The binder covers a surface of a cyclophilin-like domain-containing protein from Pseudomonadota where strands bearing tyrosine, valine and charged side chains meet loops that present proline, tryptophan and phenylalanine. It is a 124-residue nanobody (VHH), numbered sequentially along the chain rather than by an antibody scheme. All structures and effects are computed, by comparing predicted interfaces, and none is measured.

Target sequence: MSNKSTAPARIRLSFDGKQAVVELSDNPASRDFVSMLPLTLNFRDYNGVEKVAYPPRKLSTTGAPFGLTPSVGDFALYAPWGNLVAYYRGFRHSNDLLHLGRFTSGIEELSKMEGEFSVRIEAVQ

Starting binder sequence: EVQVVESGGGLVQPGGSLRLSCAASGFTFSSSIGDIAWYRQAPGNQHERVAIIAPDGRTHYRDSVKGRFTISRDNAKNTGYLQMNSLKSEDTAVYYCATNESLRGTGSSSFPYWGQGTQVTVSS

Predicted complex (target, then binder):
Amino acid sequence: MSNKSTAPARIRLSFDGKQAVVELSDNPASRDFVSMLPLTLNFRDYNGVEKVAYPPRKLSTTGAPFGLTPSVGDFALYAPWGNLVAYYRGFRHSNDLLHLGRFTSGIEELSKMEGEFSVRIEAVQ
Amino acid sequence: EVQVVESGGGLVQPGGSLRLSCAASGFTFSSSIGDIAWYRQAPGNQHERVAIIAPDGRTHYRDSVKGRFTISRDNAKNTGYLQMNSLKSEDTAVYYCATNESLRGTGSSSFPYWGQGTQVTVSS
């Protein structure tokens, strides 16, 4: 049927009057995530390298390739518990990670948030 | 300060069993051990997560160890265990226990607290 845009799908995260943008990879999990938007999720820091949040249900991962050595700006799914991860520092390789996309802006602002904070997530054309 | 100590490694023949323990201490009043994960690393390989258990008992296993390994925990003792049965030569590795703090909503892919590792060798 009709082609979707050839441009990568993007999402916008809004928090504390700031915004970040993620360009999504084209895989089953990222498409499933977009299908749930818009969402408001609580994020919090873990280990000084990542922000984490739980989507309202586990994402579908059928057919998606796992394995990632995280770098700054990676947006990923952690398979064991089904949470989202936004990396603002690099970390060791994990076969439990599924890359969902990369931040194109705003990862520094996200990294500076303390404690638990609310993030509105919506698809961008 | 949080400390993690593994024990129970050793040399075993194929088909044998070992039980690893992971003891964590040094948490504050308002926190305790969160997820407990066992990782392993053989020479030339990247770290791989073998099993993980949440405070509420949910578990997840690497496919290659399902049915042979069982992770468990004793929350009162901040201790986790990995029972390894039907061991194979490919299970030979240094095994590391990794933990985080018990928090509302688990899910860290990175663990701030790691032990020094315990060697498991499966050899005839």

In the starting complex, binder D35 in CDR1 and I52, A54 and R58 in CDR2 gather around target W81. CDR3 runs across target Y46, N47, E50, Y78 and F91, while the framework meets the target loop from R92 to D96. Each mutant is made from and compared with the reference, the best design so far, which is initially the starting binder.

With S108R in place, the target is predicted to be engaged far worse than by the reference. Binder S108 in CDR3 rests against target Y46, whereas the arginine mutant cannot be placed reliably on the target. A long, charged side chain probably lacks room here, and the serine is kept.

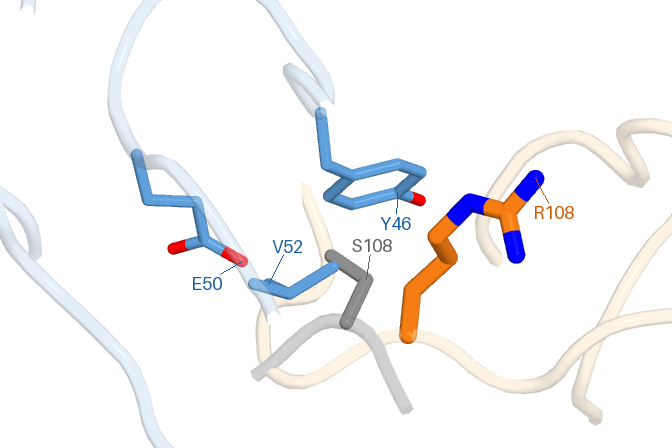
S108R is shown near target Y46, E50 and V52, with the old side chain gray, the new one orange and target residues blue. Each close-up shows one of several predicted models, with close polar atoms joined by dashes; the discussion ignores those that don't recur across predictions.

Following S108W, the binder is expected to bind much less tightly. Tryptophan could in principle stack on target Y46, which the serine touches, but no dependable binding mode emerges. Since an aromatic and a charged replacement fare alike, bulk is the likely shared problem.

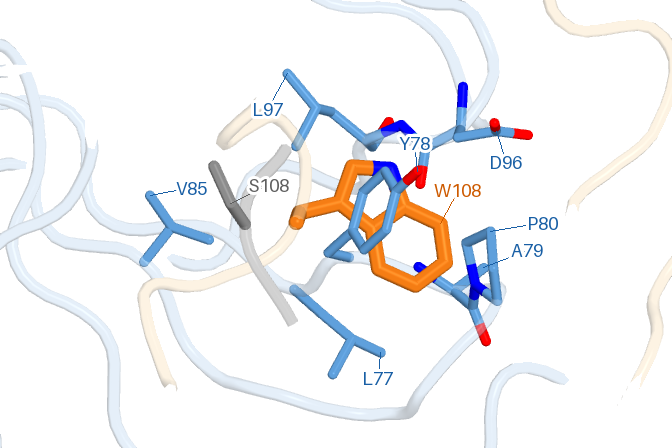
The S108W mutant is laid onto the reference pose, near target Y78, P80, V85 and L97.

The complex between the target and the G107L mutant is modelled as far weaker than the reference complex. Binder G107 makes a backbone hydrogen bond to target N83, and with leucine the binder's position becomes uncertain. The loop, in its present arrangement, may not accommodate an added side chain.

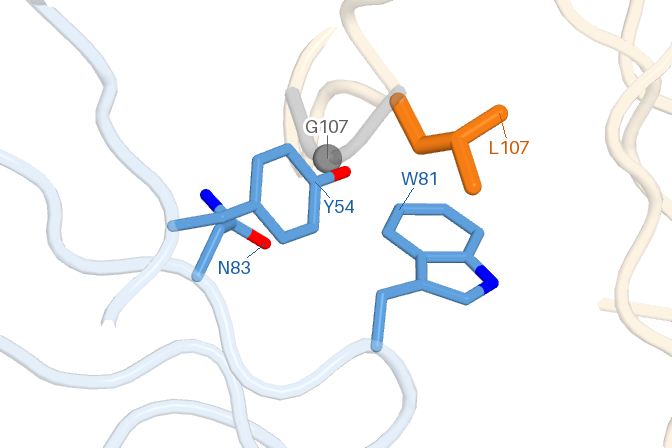
G107L is shown with target Y54, W81 and N83.

With D35Y in CDR1, predicted engagement of the target is far poorer. The aspartate both lies against target W81 and hydrogen-bonds to it, while the tyrosine mutant has no well-defined placement. A short carboxylate is a good partner for an indole NH, and a large phenol ring is unlikely to reproduce that geometry.

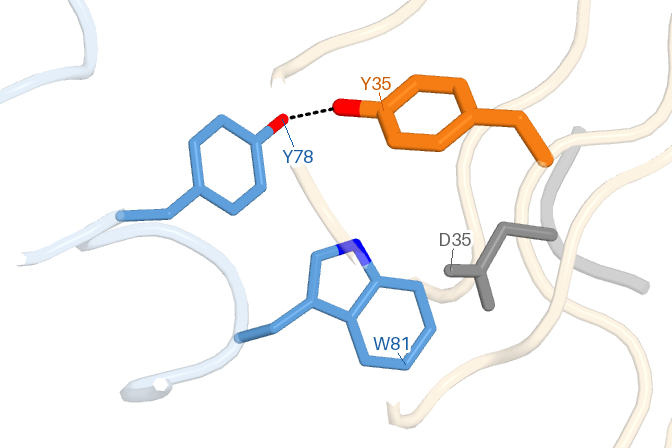
D35Y is shown with target Y78 and W81.

Following D35M, computed binding is much looser, and the model gives no trustworthy arrangement of the complex. Methionine is flexible and could lie along target W81, but it is a poor substitute for aspartate as a hydrogen-bond acceptor. Both substitutions suggest that this position needs a short, polar side chain, and D35 stays.

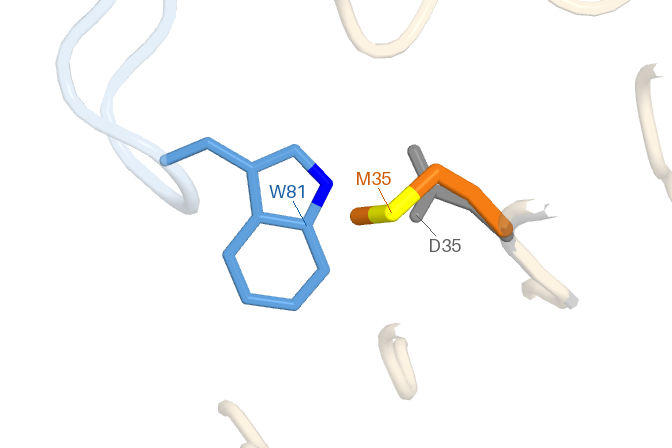
The D35M mutant is laid onto the reference pose beside target W81.

The complex with the R58F/N100I/E101T/L103D mutant is predicted to hold together far less tightly. In the reference, binder R58 in CDR2 leans on target W81, while in CDR3 N100 and L103 touch target Y46 and E101 has no consistent partner. The mutant's contacts cannot be assigned with confidence, and the loss cannot be traced to any one substitution. None is carried forward.

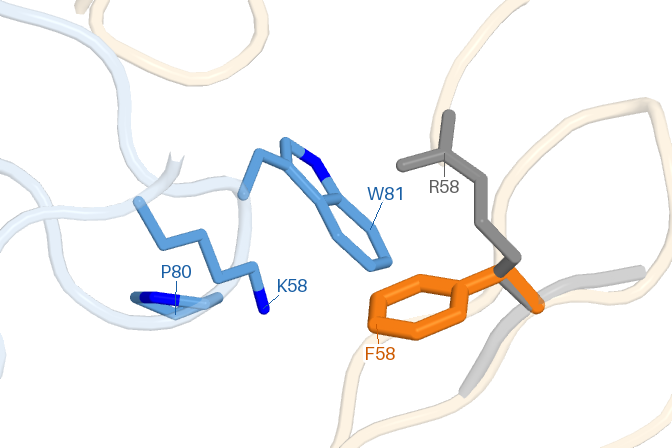
R58F is shown with target K58, P80 and W81, with the mutant laid onto the reference pose.

With I52M in place, the target is expected to be engaged less well. Binder I52 in CDR2 sits against target P80 and W81, and the methionine mutant docks ambiguously. Both side chains are hydrophobic, so the branched, less mobile shape of isoleucine may be what suits these two rings.

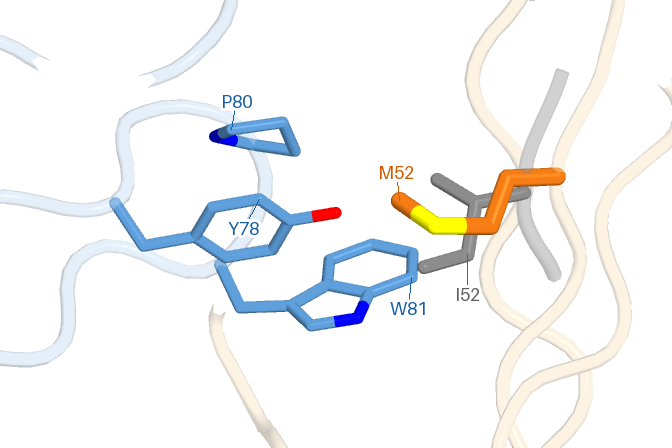
I52M is shown with target Y78, P80 and W81.

Following A54F, the binder is predicted to hold the target far less tightly. The methyl group of A54 in CDR2 touches target W81, and replacing it with a benzyl group leaves the complex poorly defined. The ring plausibly crowds a tryptophan that already has several binder residues around it.

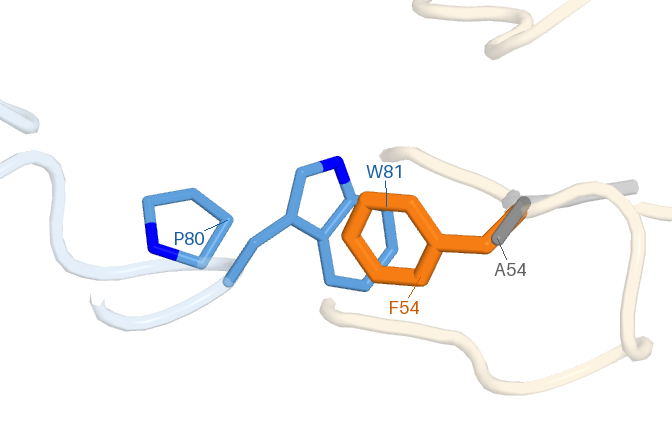
The A54F mutant is laid onto the reference pose beside target P80 and W81.

The complex with the A54V mutant is computed to be much weaker than the reference complex. Again, no reliable geometry replaces the alanine's contact with target W81. Valine adds only two carbons, which suggests that there is very little spare room. The starting binder remains the reference.

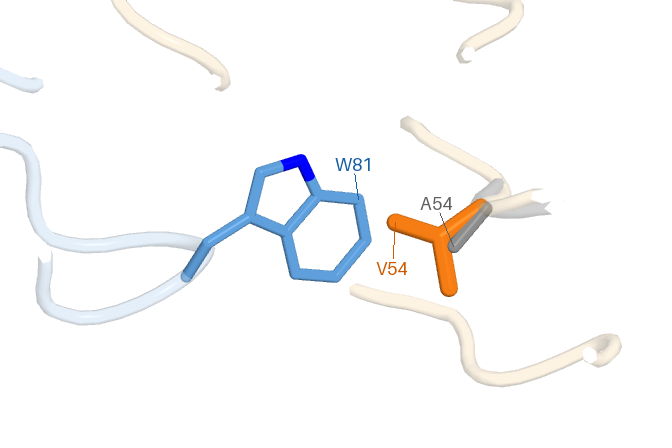
The A54V mutant is laid onto the reference pose beside target W81.

With S108G in place, the target is predicted to be engaged far better than by the reference. Where serine rests on target Y46, glycine only grazes target Y46, E50, V52 and Y78. Hydrogen bonds from binder D35 to target W81 and from binder H47 to target R92 also disappear, so the contacts do not explain the gain. Glycine may relieve crowding or permit a more favorable backbone turn, consistent with the arginine and tryptophan results. This mutant becomes the reference.

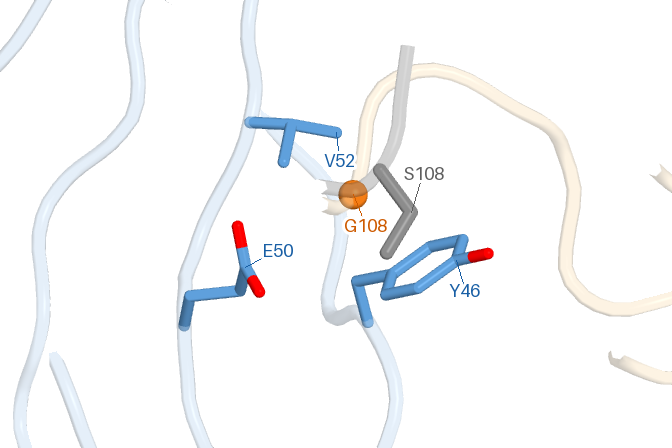
S108G is shown with target Y46, E50 and V52.

Following R104L in CDR3, the binder is expected to bind more tightly. In the current reference, the arginine only brushes the target from R44 to N47. Leucine settles against target Y46 and N47 and makes a backbone hydrogen bond to target R44, while framework R49 gains one to target N95. A compact hydrophobic group probably suits the tyrosine better than a long cation does. R104L is carried forward with S108G.

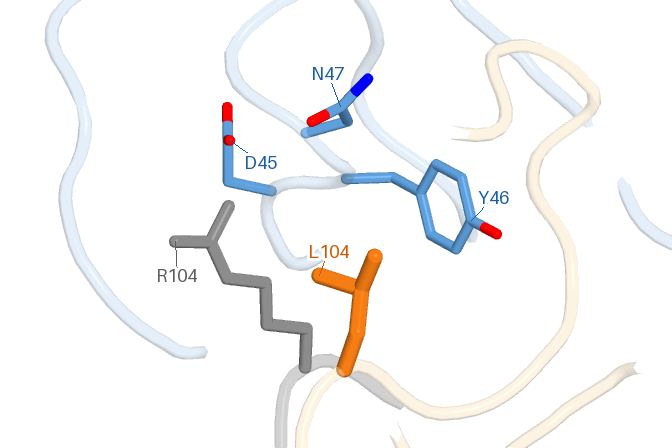
R104L is shown with target D45, Y46 and N47.

The complex with the T106V mutant is modelled as far less tight than the reference complex. Binder T106 in CDR3 hydrogen-bonds to target Y54 and has a backbone hydrogen bond to target R44. Valine loses both and lies against target W81 instead. Binder S109 gains a hydrogen bond to target E50, but binder R49 loses its bond to target N95. As valine essentially swaps a hydroxyl for a methyl, the hydroxyl appears to anchor this arrangement of the loop. The reference is unchanged.

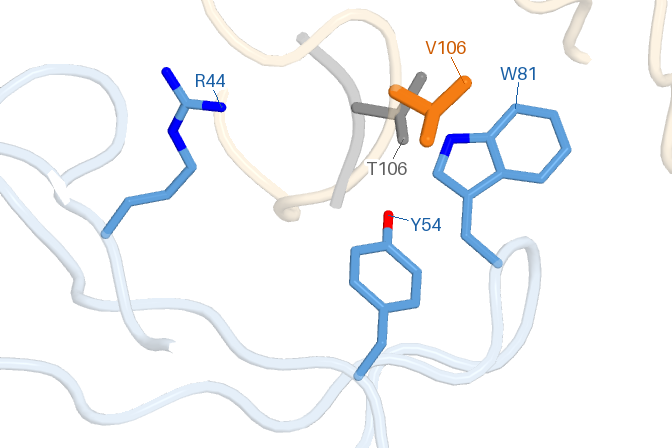
T106V is shown with target R44, Y54 and W81.

With S110I in CDR3, computed engagement is far worse. The serine hydrogen-bonds to target E50, makes backbone hydrogen bonds to target N47 and E50, and touches target V49 and F91. Isoleucine contacts target V49, E50 and F91 but trades those bonds for a backbone hydrogen bond to target Y46. Binder S109 picks up a bond to target E50, while binder R49 and T106 lose theirs to target N95 and Y54, respectively. In this setting the added hydrophobic surface seems not to repay the disrupted polar network, and the reference stands.

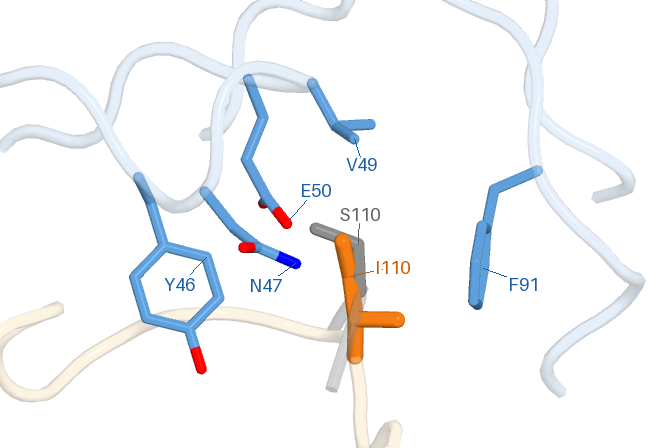
S110I is shown with target Y46, N47, V49, E50 and F91.

Following H60N/T106V/G107I/S110I, the binder is predicted to bind more tightly than the reference. It also shifts on the target. In CDR2, N60 keeps the histidine's contact with target P80. In CDR3, V106 gives up the threonine's hydrogen bonds to lie against target R44 and Y46, and I107 loses the glycine's backbone bond to target N83 and only skims Y46. Binder I110 exchanges the serine's polar network for packing against target Y46, V49 and F91.

Elsewhere, binder D35 regains its hydrogen bond and packing with target W81, and binder E101 gains a backbone hydrogen bond to target Y46. Binder Q46 leaves target H93, and binder R49 and N100 lose their bonds to target N95 and Y46, respectively. T106V and S110I are each strongly unfavorable alone, so the shifted pose may be what lets their hydrophobic side chains fit. This comparison cannot credit any single substitution, and all four enter the reference.

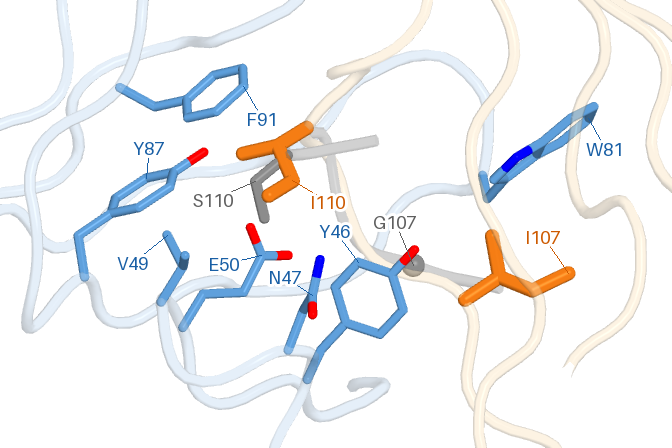
S110I and G107I are shown with target residues including Y46, V49, W81 and F91.

The complex with the I110F mutant is expected to be weaker than that of the new reference. Phenylalanine retains the isoleucine's contacts with target Y46, V49 and F91 and adds E50, so no lost contact accounts for the decline. A flat, larger ring may fit less well than a branched aliphatic group, particularly beside a carboxylate. Isoleucine is kept.

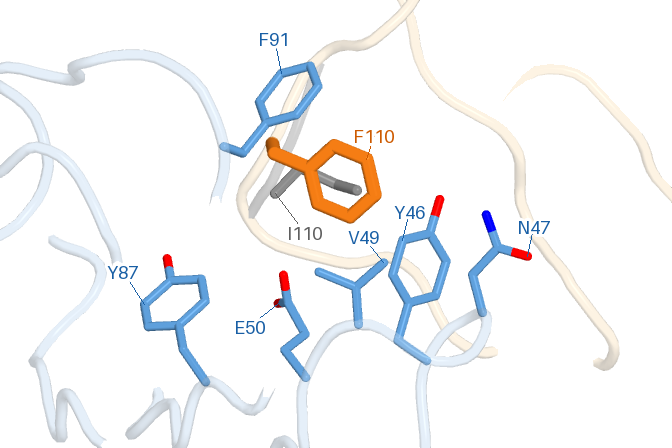
I110F is shown with target residues including Y46, V49, E50 and F91.

With the reversion I110S in place, the target is predicted to be engaged far worse. Serine recovers its hydrogen bond to target E50 and still touches F91, which binder P112 now also contacts, but the packing against target Y46 and V49 is gone. This mutant isolates position 110 and indicates that isoleucine matters in the shifted pose, although the earlier background favors serine. The reversion is not retained.

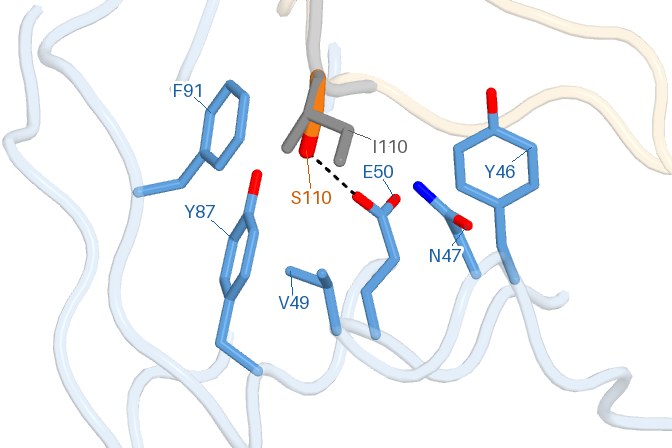
I110S is shown with target residues including Y46, V49, E50 and F91.

Following G108F, modelled binding is much less tight. Glycine makes only glancing contact, whereas phenylalanine presses against target R44, Y46 and V52. Binder N100 and E101 gain contacts with target Y46, but binder I52, L103 and V106 lose their packing against target P80, N47 and Y46, respectively. The ring appears to make its own contacts by displacing others, in line with the other bulky residues tried here. Glycine stays.

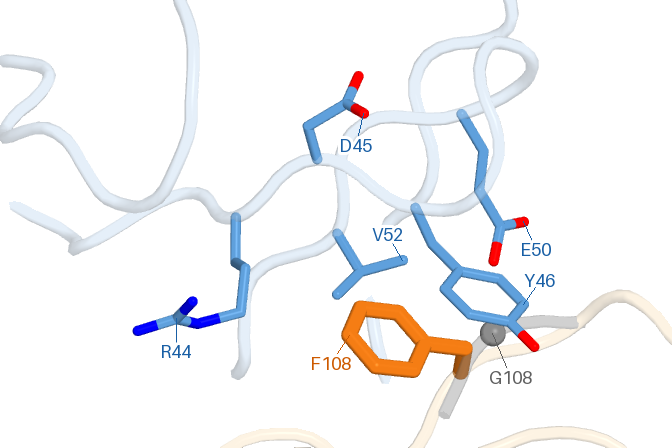
G108F is shown with target R44, D45, Y46, E50 and V52.

The best design overall carries H60N/R104L/T106V/G107I/S108G/S110I. It is predicted to bind far better than the starting binder, and its interface is modelled with confidence.

Final binder sequence: EVQVVESGGGLVQPGGSLRLSCAASGFTFSSSIGDIAWYRQAPGNQHERVAIIAPDGRTNYRDSVKGRFTISRDNAKNTGYLQMNSLKSEDTAVYYCATNESLLGVIGSIFPYWGQGTQVTVSS

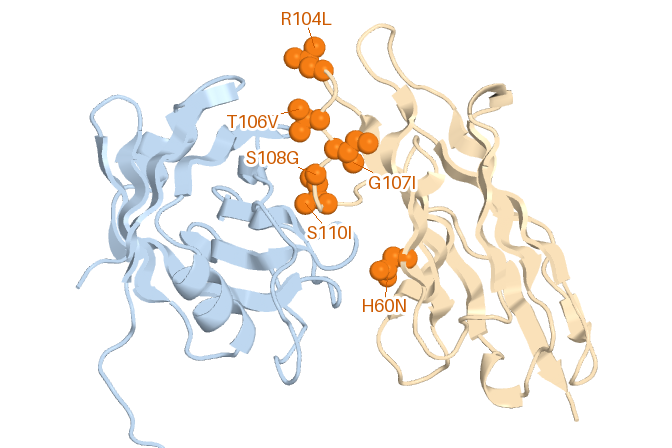
The whole final complex is shown with the target pale blue, the binder pale orange and the side chains that differ from the start as orange spheres.

The predictions favor a binder that fits closely around two aromatic residues of the target, W81 and Y46. Target W81 and the adjacent P80 are met by a short hydrogen-bond acceptor at binder position 35, a branched hydrophobe at 52 and alanine at 54, supported by binder R58 and N60. Target Y46 is met by aliphatic side chains at binder L103, V106 and I110, the last also reaching target V49 and F91. Glycine is preferred at binder position 108, and leucine over arginine at 104, although neither is a main contact in the final complex. Polar contacts complete the interface: binder S109 bonds to target E50 and Y87, binder E101 and F111 make backbone hydrogen bonds to target Y46 and R92, respectively, and framework R49 forms a salt bridge with target D96. Framework W114 rests on target R92.

The predictions disfavor bulk at binder positions 54 and 108, tyrosine or methionine at 35, methionine at 52, and serine or phenylalanine at 110 in the final pose. They also disfavor the lone hydrophobic substitutions tried at 106, 107 and 110 while CDR3 keeps its earlier hydrogen-bonded arrangement. Aliphatic side chains at these positions are favored only in the combined mutant, where they arrive together with H60N and a shift in pose.